Biochemist: How does a nanobody grip a patch where greasy side chains, which favor burial, sit beside charges, which favor water? Our target is a blue (type 1) copper domain-containing protein from Streptomycetaceae.

Target: MTVTETEYGLKLSRSSFTPGTYTFVADNAGHITHALSIDGPGVEDARTKDIQGGQMAPLTVTLKKGTYDLYCPVPGHKALGMDKRIEVG

Starting nanobody: QVQLVESGGGMVQPGGSLRLSCAASGFKFSRSGMHWVRRAPGKGPEWVSTIGGPGGEPSYADSVEGRFTISRDNAKNTLYLQMNSLKPEDTALYYCAKRERSEDGDSKVYWGQGTQVTVSS

Co-folded model of the target and the binder:
């Protein structure tokens, strides 16, 4: 599944999740450096490397039932709109 | 409708100072976080600074910290960026920006036409 990154947004290829192991492919469709972080139940230090414009990086995590935050950890980008909350049901 | 109008740009020599202004209308300015973003020629947009709504602390990109100061005047619906010790690398079109959240988890960024800052070396 894909997380498309732009200046300054995140778009997920799906909106519905159940518990399981997922590989989130962070696809930097923008021009500047981005990355992807995932925070939530049972996820610790889940972050991609920095991703140059036009490049991709995978992030594999196991999701439990609950709420997760996906965001770009590059300073200022979350505040500008590079965040998304998902519910895993 | 949300409107953001930047002003105060110009040409300065390295080491000089400028103060940018952003006149805001069409939303509750005092409740909104505000941002400065710049775009240098041939480069993508670069976040410069953020100031929160009431009680929010300002934050800055490493490249400008200690030289730039973001501030706001909620009575005048105006955002400011004081830029000191300017360098040729600060040459860019400067935008003020506002994020709008949607319930779907998507967001949009509104910005104005920008104001040009040119630091000649």
């Amino acid at each position: 599944m894909t997380v498309t990154e732009t200046e300054y947004g995140l778009k997920l290829s799906r909106s519905s999740f159940t518990p399981g192991t997922y590989t989130f492919v962070a696809d930097n469709a923008g021009h500047i450096t981005h990355a992807l972080s995932i925070d939530g139940p049972g996820v610790e230090d889940a972050r991609t490397k920095d991703i140059q414009g036009g490049q991709m990086a995978p992030l594999t995590v196991t999701l439990k039932k609950g709420t997760y935050d996906l965001y770009c950890p590059v300073p200022g980008h979350k505040a500008l709109g590079m965040d998304k909350r998902i519910e895993v049901g | 409708q949300v409107q953001l109008v930047e002003s105060g740009g110009g040409m300065v020599q390295p080491g000089g100072s400028l103060r940018l202004s952003c006149a805001a209308s069409g939303f509750k300015f005092s409740r909104s976080g505000m941002h400065w973003v710049r775009r240098a020629p041939g480069k993508g947009p670069e976040w410069v600074s953020t100031i929160g709504g009431p009680g929010g602390e300002p934050s800055y990109a490493d490249s400008v910290e200690g030289r730039f100061t973001i501030s706001r005047d909620n009575a005048k619906n105006t955002l400011y960026l004081q830029m000191n010790s300017l360098k040729p690398e600060d040459t860019a079109l400067y935008y003020c920006a506002k994020r709008e959240r949607s319930e779907d988890g998507d967001s949009k960024v509104y910005w104005g036409q920008g104001t040009q800052v040119t630091v000649s070396s």

Structural biologist: Every structure and binding effect here is computed, and none is measured. Numbering is sequential, without an antibody scheme, and residues are the binder's unless I assign them to the target.

Initially, H35 in CDR1 and framework V37 and W47 surround target L80, while V37, P45 and W111 meet target Y8. In CDR3, R99 lies against target L80 and G81, hydrogen-bonds to the backbone of target K78 and forms a salt bridge with target D83. D106 pairs with target K84.

Biochemist: Does the R99Y, G105Q variant retain, exceed or fall short of the starting binding?

Structural biologist: It falls far short in the prediction, with no reliable binding pose. G105 only grazes the target, whereas R99 makes a salt bridge that tyrosine cannot, making that the likelier cause. The start remains our working design.

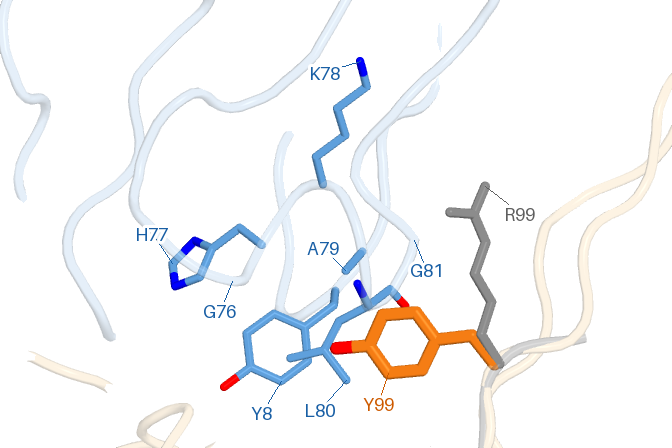
R99Y is overlaid on the earlier pose, old side chain gray and new orange, with target residues including K78, L80 and G81 in blue. These views use one predicted model apiece and draw its polar contacts as dashes; only those that persist from model to model count as bonds in the text.

Biochemist: What would you expect from P54R, R99K and D104G?

Structural biologist: Expect much weaker binding, with no settled pose. P54 in CDR2 has no steady contact, and D104 only brushes target K84. Lysine keeps the charge at 99, so arginine's branched hydrogen-bonding group may matter too.

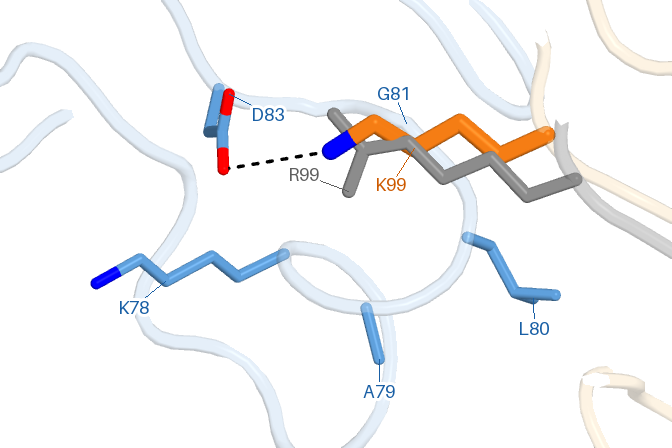
R99K is shown with target K78, L80 and D83.

Biochemist: Assume H35Y, G105D and D106A are introduced. Is binding predicted to drop?

Structural biologist: Yes, steeply, and the binder's placement becomes uncertain. Tyrosine may crowd target A79 and L80, where histidine fits, and alanine cannot pair with target K84.

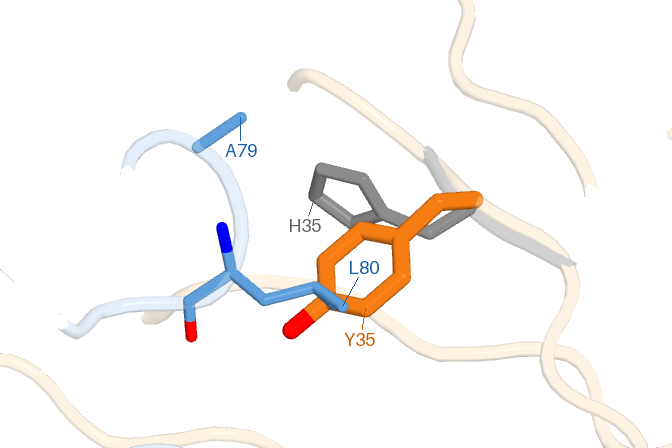
H35Y is overlaid on the earlier pose beside target A79 and L80.

Biochemist: Do P54R, A97Y and E103D help or hurt?

Structural biologist: They help predicted binding, and this becomes the working design. At the base of CDR3, A97 hardly reaches target L80. Tyrosine rests against target Y8 and L80 and hydrogen-bonds to that leucine's backbone. Filling this space plausibly explains the gain, since positions 54 and 103 make no lasting contact before or after.

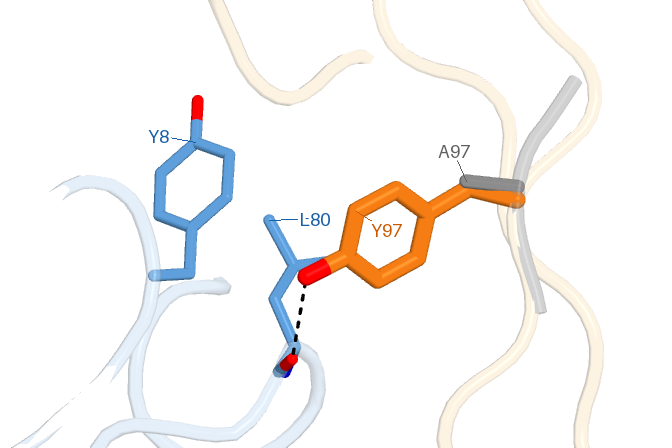
A97Y is shown with target Y8 and L80.

Biochemist: Is binding enhanced by R99N, R101K and D106T?

Structural biologist: No, it is predicted to be greatly diminished, without a dependable pose. In the working design, both arginines pair with target D83, and D106 with target K84. Disturbing these salt bridges together probably costs too much.

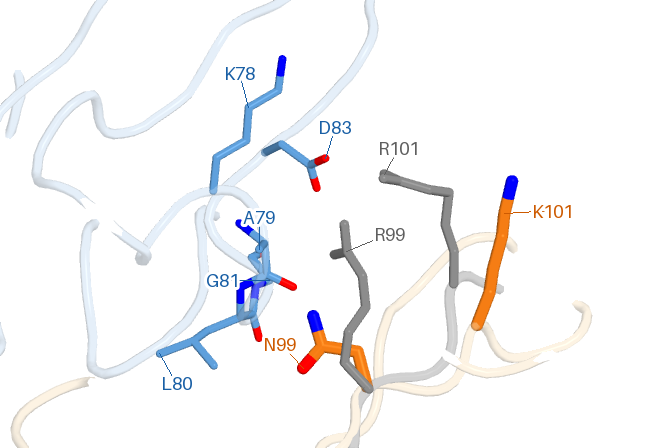
R99N and R101K are overlaid on the earlier pose near target K78, L80 and D83.

Biochemist: Would the G33A, E100K, V109P variant bind better or worse than the working design?

Structural biologist: Better, by prediction, so all three are kept. The contacts don't explain it: none of the new residues steadily touches the target, and V109's faint contact with target L80 disappears. Alanine and proline might stiffen CDR1 and CDR3.

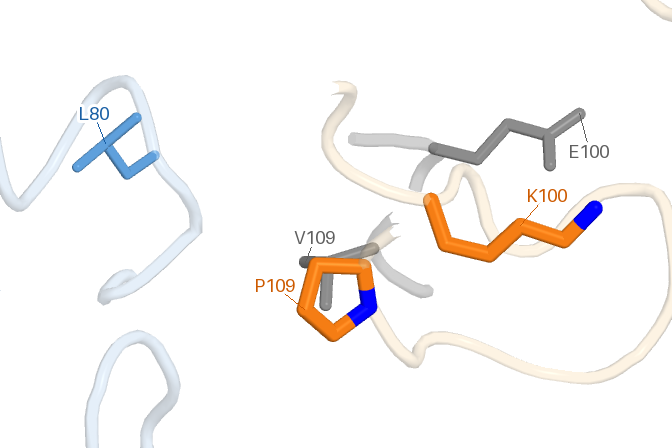
V109P and E100K are shown with target L80.

Biochemist: With H35F, T50Y and R99N, does binding hold, rise or fall short?

Structural biologist: Computed binding falls far short, and no clear pose emerges. Asparagine lacks arginine's reach and charge. The new rings may also crowd target A79, which H35 contacts and T50 in CDR2 just grazes.

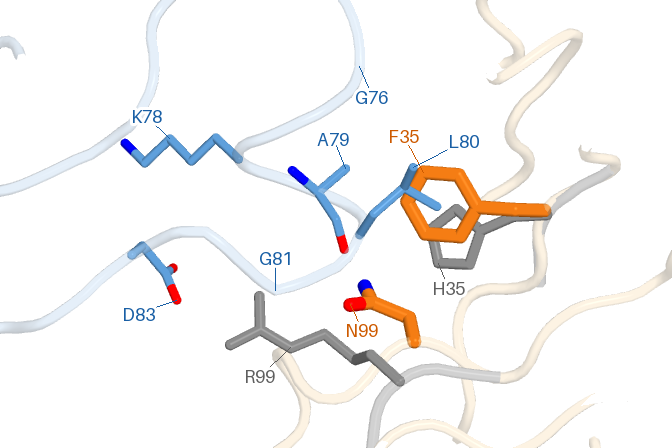
R99N and H35F are overlaid on the earlier pose near target A79, L80 and D83.

Biochemist: What should I expect from G105D and D106T?

Structural biologist: Expect stronger binding, and both carry forward. By now D106 has no steady hold on target K84, and T106 has none either, but D105 forms that salt bridge. The acid seems better placed there. Each mutation appears earlier in a much poorer variant, so the surrounding sequence apparently matters.

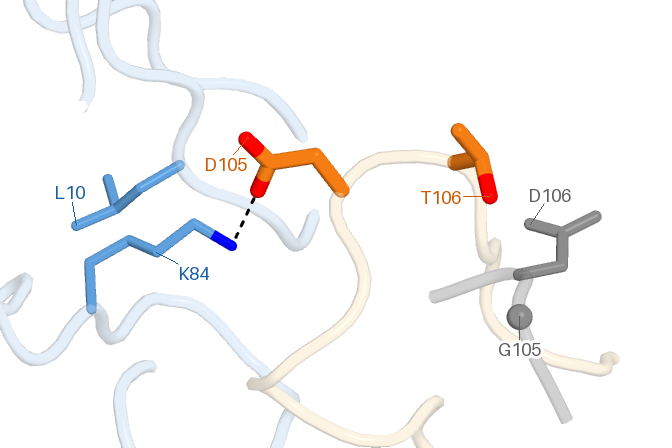
G105D and D106T are shown near target L10 and K84, with the old binder overlaid on the new pose.

Biochemist: Suppose we introduce R99Q, S102Y and D105Y. Is binding predicted to drop?

Structural biologist: Yes, sharply, leaving no trustworthy pose. Neutral residues at 99 and 105 cannot form salt bridges with target D83 and K84. A bulky ring might also disturb S102's backbone hydrogen bond to that lysine.

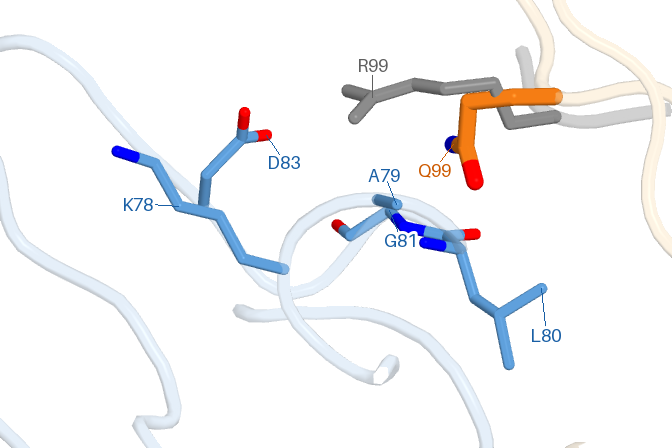
R99Q is overlaid on the earlier pose near target K78, L80 and D83.

Biochemist: Do Y97A and D105T help or hurt?

Structural biologist: They hurt predicted binding badly. Alanine loses target Y8 and the hydrogen bond, scarcely reaching target L80. T105 rests against target K11, giving up the salt bridge. P109 now meets target Y8, which apparently cannot compensate.

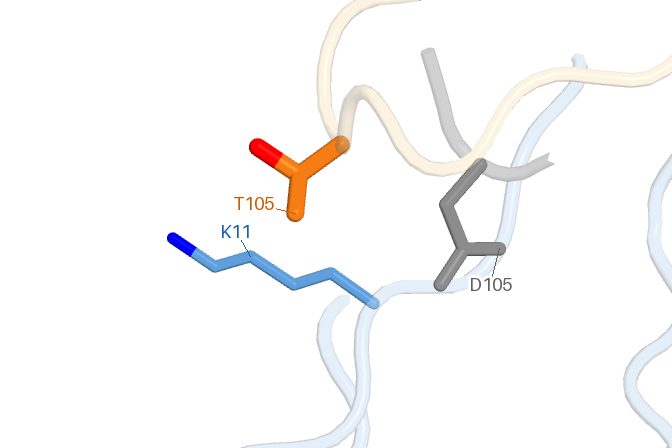
D105T is shown beside target K11, with the old binder overlaid on the new pose.

Biochemist: Does R99Y with S102E enhance binding?

Structural biologist: No, modelled binding is much diminished, and the pose is unresolved. Removing arginine while adding an acid may leave the loop poorly matched to the negative charge of target D83.

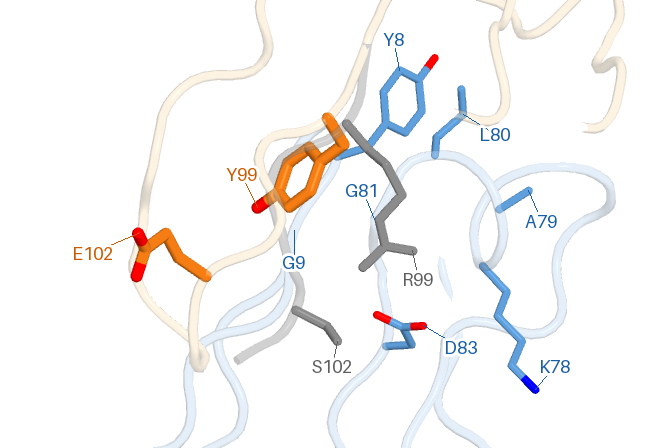
R99Y and S102E are overlaid on the earlier pose near target Y8, L80 and D83.

Biochemist: Would T50F with Y97W bind better or worse?

Structural biologist: Far worse in the prediction, with no convincing placement. Tryptophan may be too broad for tyrosine's space by target Y8 and L80, and it lacks the hydroxyl. Phenylalanine crowding target A79 could also be responsible.

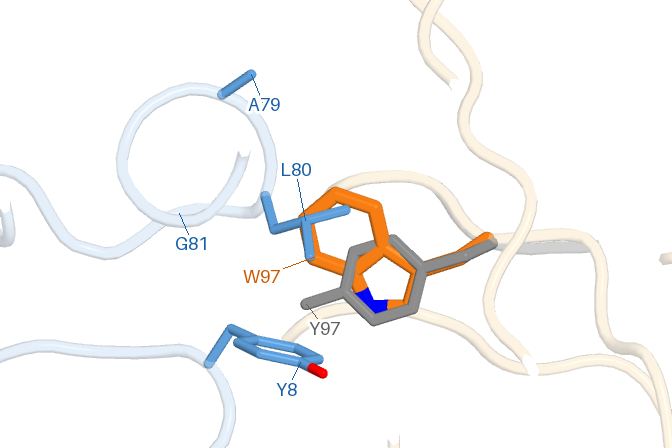
Y97W is overlaid on the earlier pose beside target Y8 and L80.

Biochemist: Does the Y97R, R99K variant match, exceed or fall short of the working design?

Structural biologist: It is predicted to fall far short, and its pose is uncertain. Arginine at 97 would bring charge into a largely nonpolar contact, while lysine may not reproduce R99's bonds to target K78 and D83.

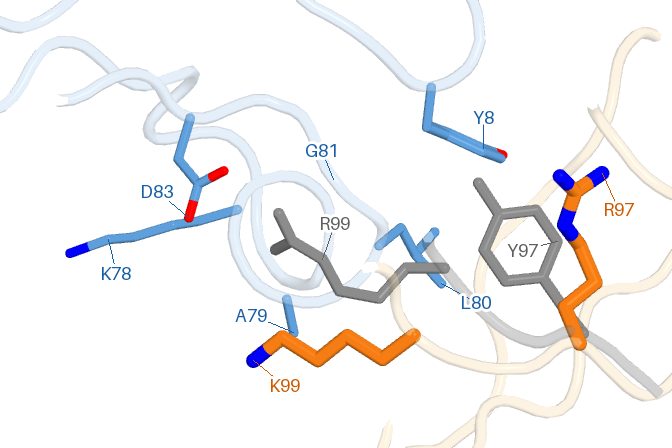
R99K and Y97R are overlaid on the earlier pose near target Y8, L80 and D83.

Biochemist: What would you expect with Y97A, T106E and S107N?

Structural biologist: Expect much weaker binding. Alanine again gives up tyrosine's contacts, the binder shifts, and D105 loses target K84. Position 106 stays unengaged. N107, unlike serine, lies against target G9 and bonds backbone to backbone with target Y8 and G9, while P109 meets target Y8. These additions seem worth less than what is lost.

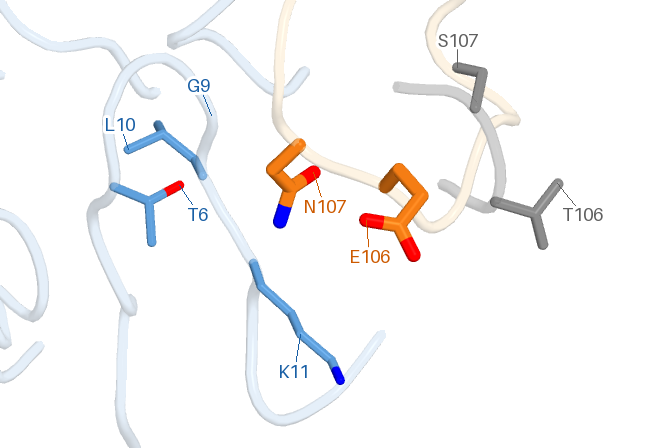
S107N and T106E are shown near target T6, G9 and K11, with the old binder overlaid on the new pose.

Biochemist: Assume H35W and Y97L. Is a drop predicted?

Structural biologist: Yes, a large one, with no reliable pose. Both original residues contact target L80. Tryptophan may overfill one side, while leucine offers neither a ring nor a hydroxyl on the other.

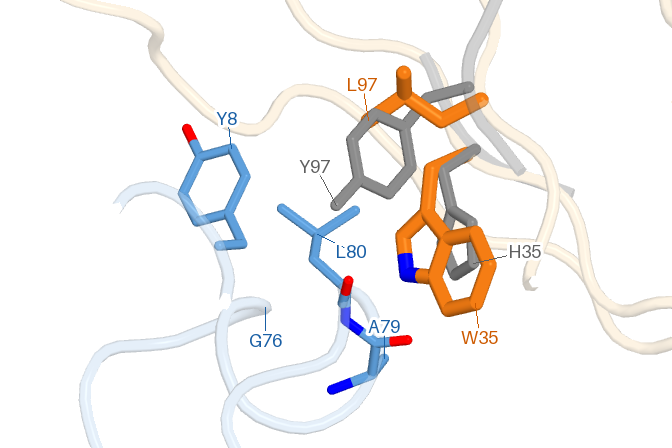
H35W and Y97L are overlaid on the earlier pose near target Y8, A79 and L80.

Biochemist: Do Y97V, R99S and D105W help or hurt?

Structural biologist: They hurt greatly in the model. V97 and S99 still touch target L80, but their predecessors' other contacts vanish. W105 merely brushes target K11, without the salt bridge, and P45 loses its backbone hydrogen bond to target Y8. Contact with the leucine alone appears insufficient.

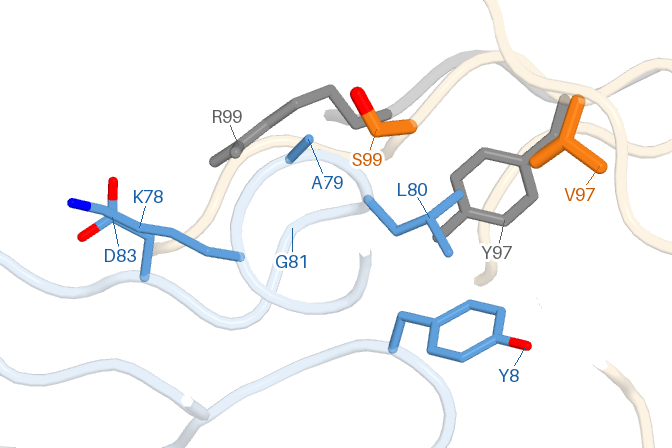
R99S and Y97V are shown with target Y8, L80 and D83.

Biochemist: Is binding enhanced by Y97K, R99Q and D105L?

Structural biologist: No, it is predicted to be far weaker, with no settled pose. The chemistry looks mismatched, with charge where tyrosine packs and neutral residues where target D83 and K84 have charged partners.

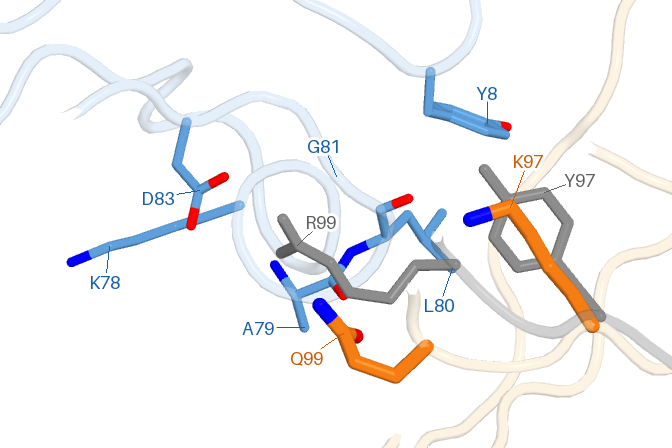
R99Q and Y97K are overlaid on the earlier pose near target Y8, L80 and D83.

Biochemist: Which design comes out best overall?

Structural biologist: The one carrying G33A, P54R, A97Y, E100K, E103D, G105D, D106T and V109P. It is predicted to bind far better than the start, with a confidently modelled interface.

Its sequence: QVQLVESGGGMVQPGGSLRLSCAASGFKFSRSAMHWVRRAPGKGPEWVSTIGGRGGEPSYADSVEGRFTISRDNAKNTLYLQMNSLKPEDTALYYCYKRKRSDDDTSKPYWGQGTQVTVSS

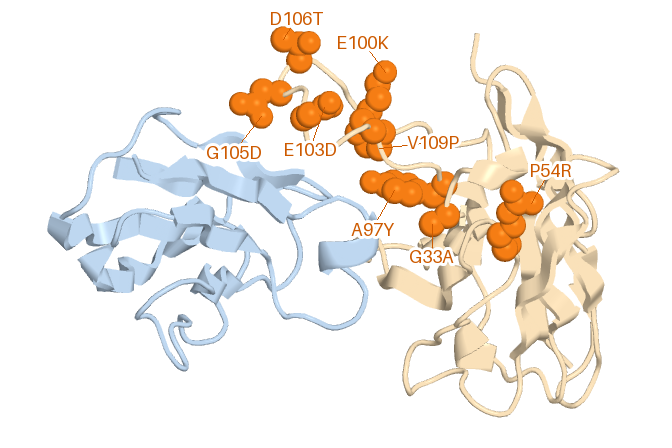
The final complex shows the target in pale blue and the binder in pale orange, with side chains that differ from the start as orange spheres.

Biochemist: So what does this target want from a binder?

Structural biologist: The predictions favor a snug, largely nonpolar surface around target Y8 and L80, built from H35, V37, P45, W47 and W111, with tyrosine at 97 adding both packing and a hydrogen bond. Beside it, they favor arginine at 99 for target K78's backbone and target D83, and aspartate at 105 for target K84, supported by S102's backbone hydrogen bond.

Every variant combines mutations, so individual roles remain inferences, and the framework contacts are never varied. Still, the predictions argue against replacing R99, even with lysine, exchanging Y97 for something smaller, broader or charged, putting larger rings at 35 or 50, or removing the acid facing target K84.